Student: The target is an HPr domain-containing protein from Enterocloster.

Target sequence: MIKSAFSASDNQTLYRNQMKLLIQTGCKYSCRVTVDLAGRRFNAKSMMHIGDIKAGDRFELLFDGEDEIRALEEYSRVLETD

Starting nanobody sequence: ELQLVESGGGLVQAGGSLTVSCAASGDTLSDYDLGWSRQAPGKERELVAEILIDGSTDYADTVKGRFTISRDNAKNTLYLQMNSLKPEDTAMYYCAAAGLDSDNTYIKHWGQGTQVTVSG

Structure prediction before any mutation:
Amino acid sequence: MIKSAFSASDNQTLYRNQMKLLIQTGCKYSCRVTVDLAGRRFNAKSMMHIGDIKAGDRFELLFDGEDEIRALEEYSRVLETD
Amino acid sequence: ELQLVESGGGLVQAGGSLTVSCAASGDTLSDYDLGWSRQAPGKERELVAEILIDGSTDYADTVKGRFTISRDNAKNTLYLQMNSLKPEDTAMYYCAAAGLDSDNTYIKHWGQGTQVTVSG
């Protein structure tokens, strides 16, 4: 299991695209991807809680599975906020 | 616009079973991630089961092995089969549908809820 920190953009257009990419990227990998938002954890592949992440928020992604390193590398590239 | 109406709640004895349903209109459920949440008096709303667009499911630990979420796209209806019910499962049960609109804006729709009461 590995984790990394990310930020949602303050720009509304970029933020919306980041939320779309957050879901789309997770669907490519078999590992479990979990959002940790101020101590609350939810499935990163699910849109049920994605709206809890607001523009400008900081959050972590936790990766657990065989392809966790590849998933972290792609998330870092597509969310490019750190 | 998507409308969600829950039904099937009621009073059931501990150890019993109940199926709650969520009928959708105005849009198709197949375009949304779907879930069931519950809220007991004095507690926060808790997601207990979800089924994603790709059919994958996930459950809260407190209901895993007892509850089954399913969807019938032809009937545009979401279901929650609840088995081995316990008094602590007593809550208002809400269905929800979440997705992105054409502007990539997050949207979430809730039903009005259906009450499930489990008596010991």

Tutor: Every complex discussed here is a computed model, so the binding outcomes are predictions rather than measurements.

Student: Numbering sequentially along each chain, what does L100D in the nanobody's CDR3 do?

Tutor: The predicted effect is strongly negative. The binder's Leu100 rests against the target's Lys20, and with aspartate there the nanobody has no reliable placement. An acid beside a lysine may look attractive, but much of a lysine side chain is hydrocarbon. This spot probably calls for nonpolar contact and makes a charge costly to bury.

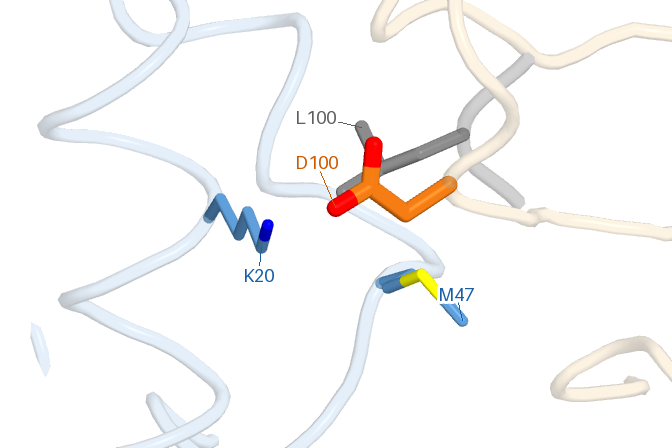
L100D placed on the earlier design's pose, with the old side chain in gray, the new one in orange, and the target's Lys20 and Met47 in blue. Here and below, any dashes link polar atoms that lie close in one sampled model; only those that persist from model to model count as bonds in the text.

Student: What about L34M, in CDR1?

Tutor: That swap is predicted to be neutral. Leucine and methionine both only graze the target's Met48, so exchanging one nonpolar side chain for the other changes little. Leucine stays.

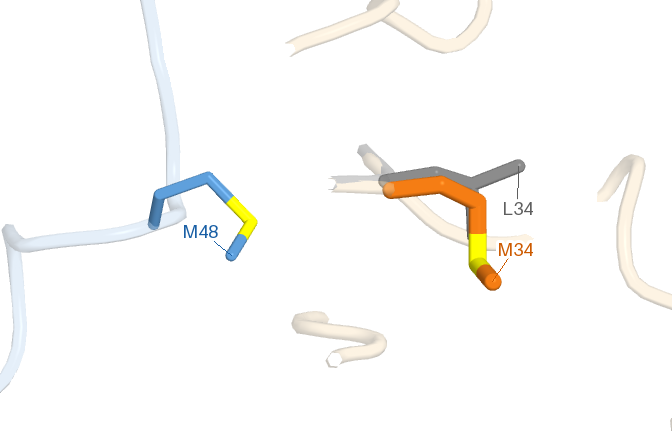
L34M beside the target's Met48.

Student: How does K108F, in CDR3, fare?

Tutor: It has a large negative predicted effect. The binder's Lys108 donates a hydrogen bond to the backbone of the target's Met48, which a phenylalanine side chain cannot do. The mutant has no dependable binding arrangement, so the missing bond is a plausible cause, though the ring's bulk could also matter.

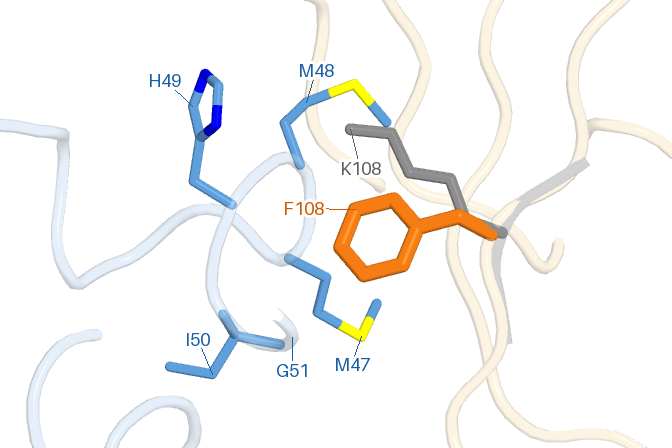
K108F placed on the earlier design's pose, near target residues Met47 through Gly51.

Student: Suppose CDR2 and CDR3 change together, with E50R+Y106M?

Tutor: The prediction is strongly negative. In the starting design, the binder's Glu50 hydrogen bonds to the target's Asn43 and Ser46 and touches its Met48. The binder's Tyr106 bonds to the target backbone at Met47 and Met48 while lying against Ile50 and Gly51. Arginine reverses a charge, methionine removes a ring and its hydroxyl, and no convincing complex emerges. Either swap, or both, could be responsible.

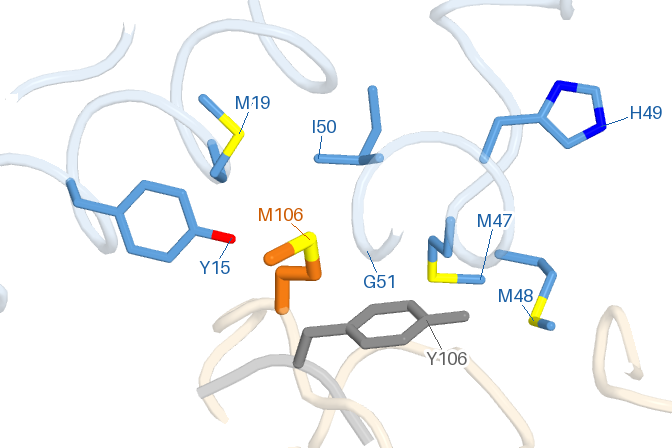
The Y106M swap, with the target's Tyr15, Met19 and Met47 through Gly51.

Student: What happens with A98L, in CDR3?

Tutor: Here too the predicted effect is negative by a wide margin. The binder's small Ala98 nestles against the target's Met47 and Met48. With leucine the nanobody cannot be placed with confidence, which suggests too little room beside those methionines.

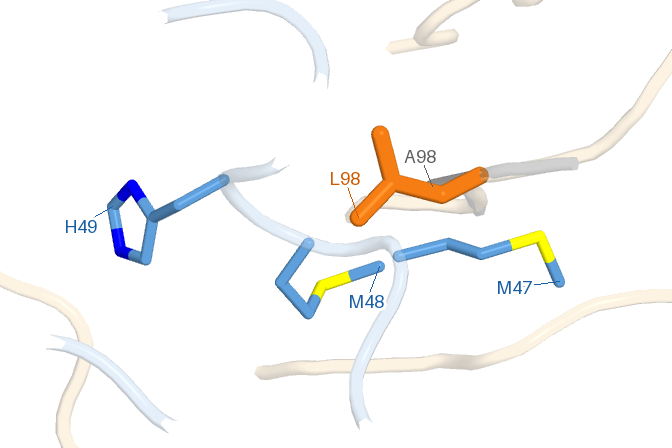
A98L placed on the earlier design's pose, beside the target's Met47, Met48 and His49.

Student: And A98V at the same position?

Tutor: This one comes out neutral in the prediction. Valine keeps contact with the target's Met47 and Met48, so a modest increase in size seems to fit. Elsewhere, the binder's Asp33 gains contact with the target's Met48, and its Tyr106 with the target's Lys20 and Ile23. In exchange, the binder's Glu50, Leu52 and Leu100 lose their respective links to the target's Asn43, Lys45 and Lys20. The starting sequence remains the best design so far.

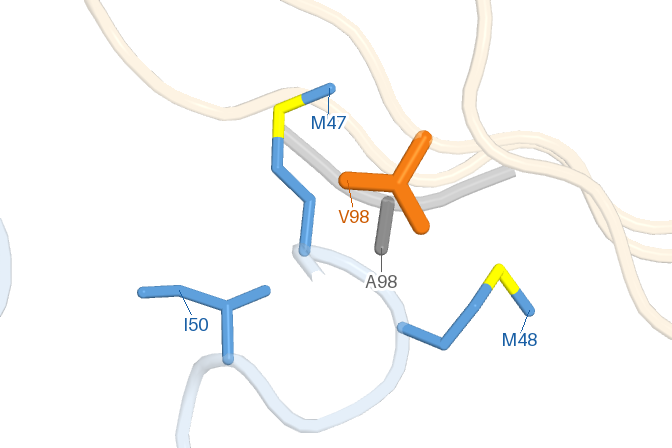
A98V with the target's Met47, Met48 and Ile50.

Student: What does L100F do?

Tutor: Its predicted effect is positive. Where leucine lies against only the target's Lys20, phenylalanine also reaches Met19 and Ile23 on the same helix and Met47 in a target loop. The binder's Tyr106 settles against that Met47 too, although the target's Asn43 and Lys45 lose their links to the binder's Glu50 and Leu52. The ring appears to cover a nonpolar patch more fully, which also fits the poor result with aspartate. This mutant becomes the best design so far.

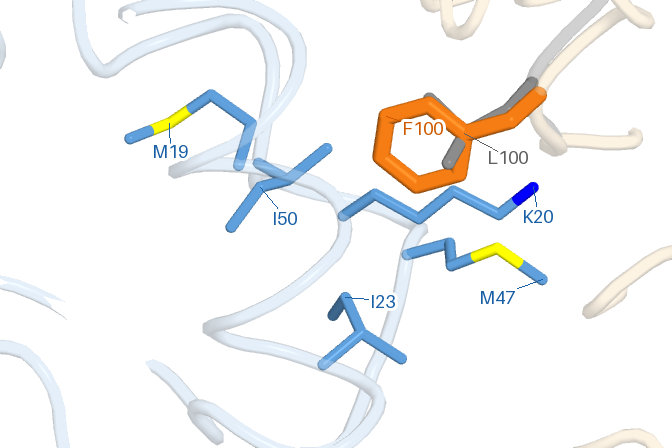
L100F among the target's Met19, Lys20, Ile23, Met47 and Ile50.

Student: Building on that, what about N104Q in CDR3?

Tutor: The effect is predicted to be negative. In the best design so far, Asn104 hydrogen bonds to the target's Asn17 and Lys20. Glutamine holds on to Lys20 but loses Asn17, and the binder's Phe100 slips off the target's Ile23. The binder's Glu50 regains its bond to the target's Asn43, evidently without making up the difference. The longer side chain may sit less comfortably against this helix, and asparagine stays.

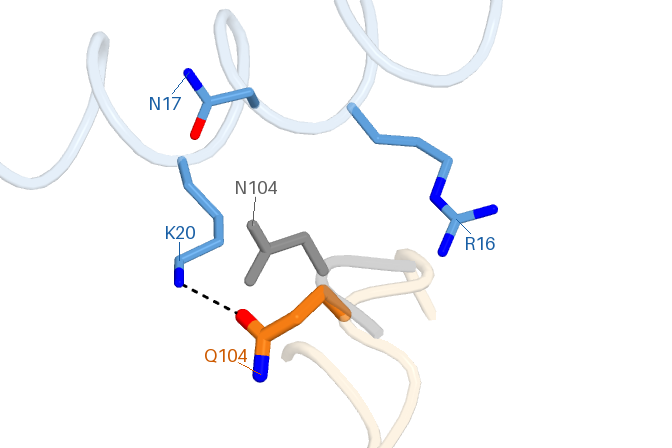
N104Q beside the target's Arg16, Asn17 and Lys20.

Student: How does Y106K turn out?

Tutor: Strongly negative, according to the prediction. The binder's Tyr106 bonds to the target backbone at Met47 and Met48 and lies against Met47, Ile50 and Gly51, whereas the lysine mutant finds no trustworthy fit. Lysine can donate hydrogen bonds, but it is charged and flexible, and probably cannot replace the ring's flat surface.

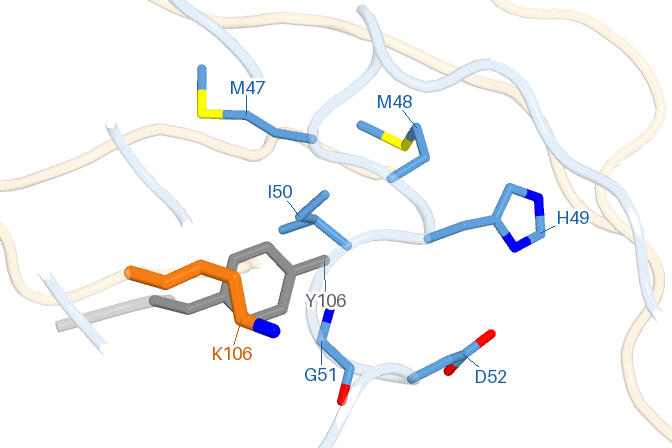
Y106K with target residues Met47 through Asp52.

Student: And Y106W?

Tutor: That swap has a positive predicted effect. Tryptophan keeps the bond to the backbone of the target's Met47 and the contact with Ile50 and Gly51, while giving up the bond to Met48 and the packing against Met47. Elsewhere, the binder's Glu50 and Leu52 recover the target's Asn43 and Lys45, and the backbone of the binder's Asp103 bonds to the target's Arg16. A broader ring that still donates a hydrogen bond may seat the whole nanobody better. Trp106 joins Phe100 in the best design so far.

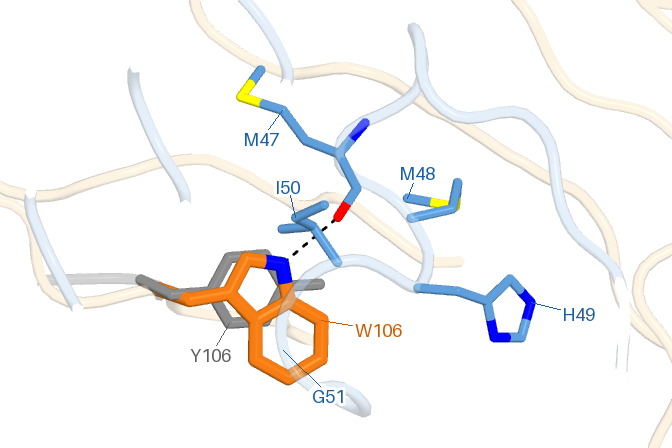
Y106W with target residues Met47 through Gly51.

Student: What comes of I53W+D58W, both in CDR2?

Tutor: Together they have a large negative predicted effect. The binder's Ile53 touches the target's Met47, while tryptophan there meets the target's Cys27 instead. The binder's Asp58 forms a salt bridge with the target's Arg32, and its replacement finds no lasting partner. The bond from the binder's Glu50 to the target's Asn43 also goes. Losing the salt bridge is a likely cost, but it cannot be separated from the added bulk at position 53.

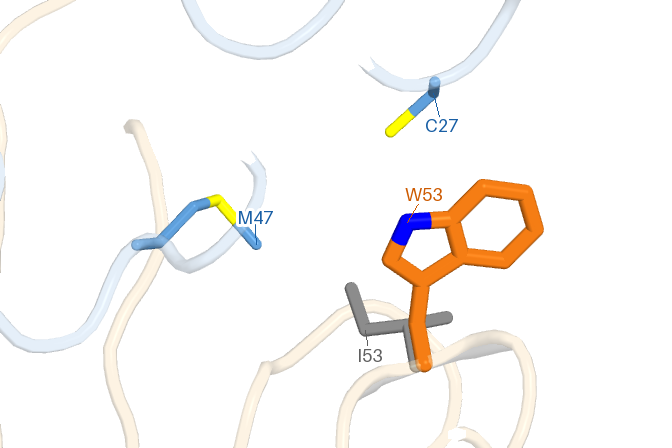
The I53W swap, with the target's Cys27 and Met47.

Student: What if a side chain is removed, as in N104G?

Tutor: The predicted effect is neutral. The binder's Asn104 bonds to and leans on the target's Lys20, whereas glycine only skims Lys20 and Arg16. The binder also loses Asp103's backbone bond to the target's Arg16 and Glu50's contact with the target's Met48. The contacts do not explain why these losses cost so little. The swap is not carried forward.

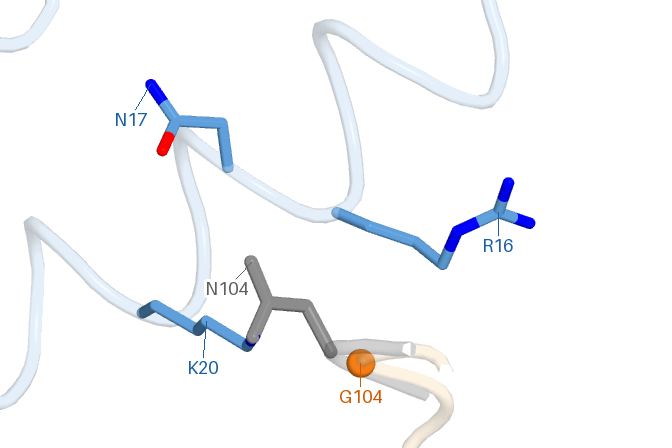
N104G near the target's Arg16, Asn17 and Lys20.

Student: How about N104G+W106Y?

Tutor: For this pair the prediction is strongly negative. Glycine again makes only glancing contact, and tyrosine resumes its earlier backbone bonds and packing along the target's Met47 loop. The binder's Glu50 and Asp103 lose their bonds to the target's Asn43 and Arg16. Returning to tyrosine undoes an earlier gain, and the size of the drop suggests that glycine may be tolerated only while tryptophan supports CDR3. The best design so far keeps Asn104 and Trp106.

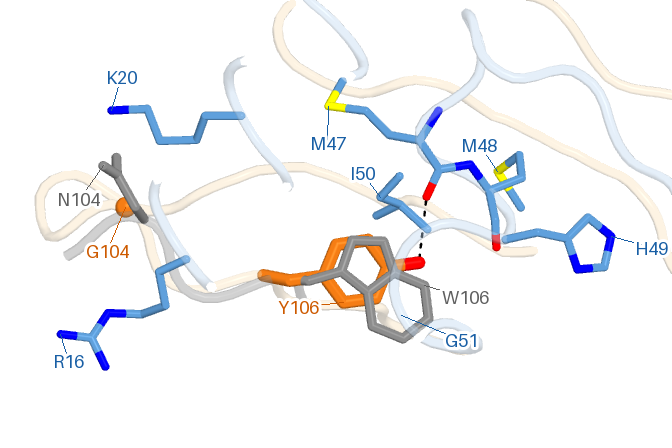
N104G+W106Y with the target's Arg16, Lys20 and Met47 through Gly51.

Student: What does A98F+K108Y give?

Tutor: A sharply negative predicted effect. The binder's Ala98 sits against the target's Met47 and Met48, and its Lys108 both touches that Met48 and bonds to its backbone. With aromatic rings at both positions, no reliable complex is modeled. Crowding and a lost bond would fit the results for A98L and K108F, though neither swap is isolated here.

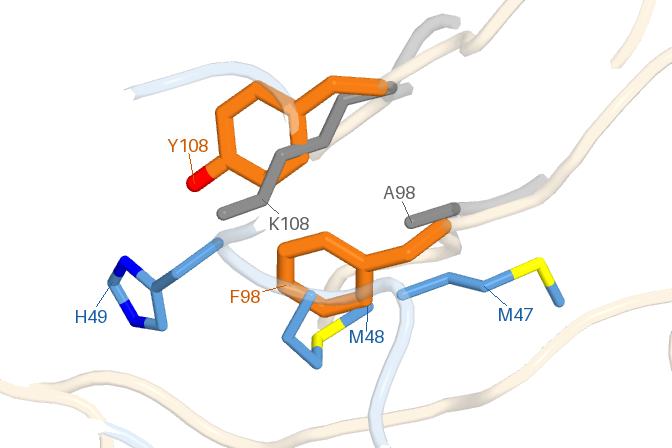
A98F+K108Y placed on the earlier design's pose, beside the target's Met47, Met48 and His49.

Student: And G99A+T105N, both in CDR3?

Tutor: The predicted effect is positive. Before and after, binder position 99 only brushes the target's Met47, and position 105 its Arg16. The binder's Asn104 even stops packing against the target's Lys20, so the contacts do not account for the gain. Alanine restricts a backbone more than glycine does and might steady the loop, but neither swap can be credited alone. Both enter the best design so far.

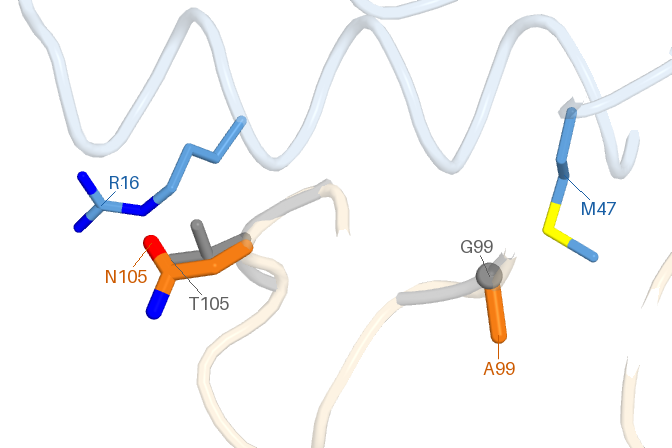
G99A+T105N with the target's Arg16 and Met47.

Student: What about T28S, in CDR1?

Tutor: The prediction is essentially unchanged. Neither threonine nor serine makes lasting contact with the target, so removing a methyl group here seems to matter little. Threonine stays.

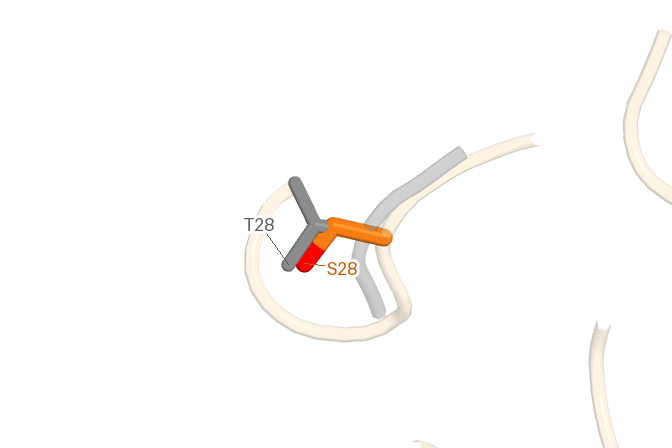
T28S, with no target residue close enough to be drawn.

Student: Which design is best overall?

Tutor: The one carrying G99A+L100F+T105N+Y106W. Compared with the start, the predicted effect is strongly positive, and the interface is modeled with confidence.

Final sequence: ELQLVESGGGLVQAGGSLTVSCAASGDTLSDYDLGWSRQAPGKERELVAEILIDGSTDYADTVKGRFTISRDNAKNTLYLQMNSLKPEDTAMYYCAAAAFDSDNNWIKHWGQGTQVTVSG

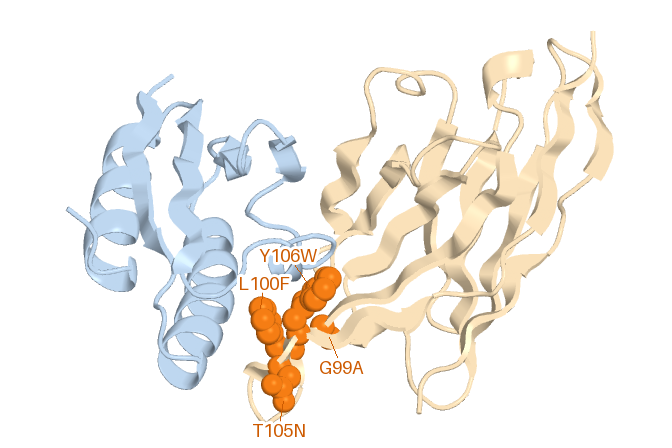
The whole final complex, with the target in pale blue, the binder in pale orange and the side chains changed by G99A+L100F+T105N+Y106W as orange spheres.

Student: So what does this target want from a binder?

Tutor: The predictions favor a binder that grips the target's loop around Met47 and Met48 while covering the nearby helix. In CDR3, that means phenylalanine at 100 for the nonpolar patch around the target's Met19, Lys20 and Ile23, and an aromatic hydrogen bond donor at 106, with tryptophan preferred to tyrosine. They also favor a small residue at 98, alanine or valine, and lysine at 108 to reach the target's backbone. Asparagine suits 104 better than glutamine, while glycine is tolerated alongside Trp106.

Around this core, the modeled binder keeps Asp33 bonded to the backbone of the target's Met47, Glu50 bonded to the target's Asn43 and Ser46, and Asp58 paired with the target's Arg32, while its Leu47 and Leu52 add nonpolar contact with the target loop. None of these is swapped alone, so their individual importance is less certain. The predictions argue against an acid at 100, lysine at 106, bulk at 98 and a ring at 108, and they suggest caution in replacing the acids at 50 and 58.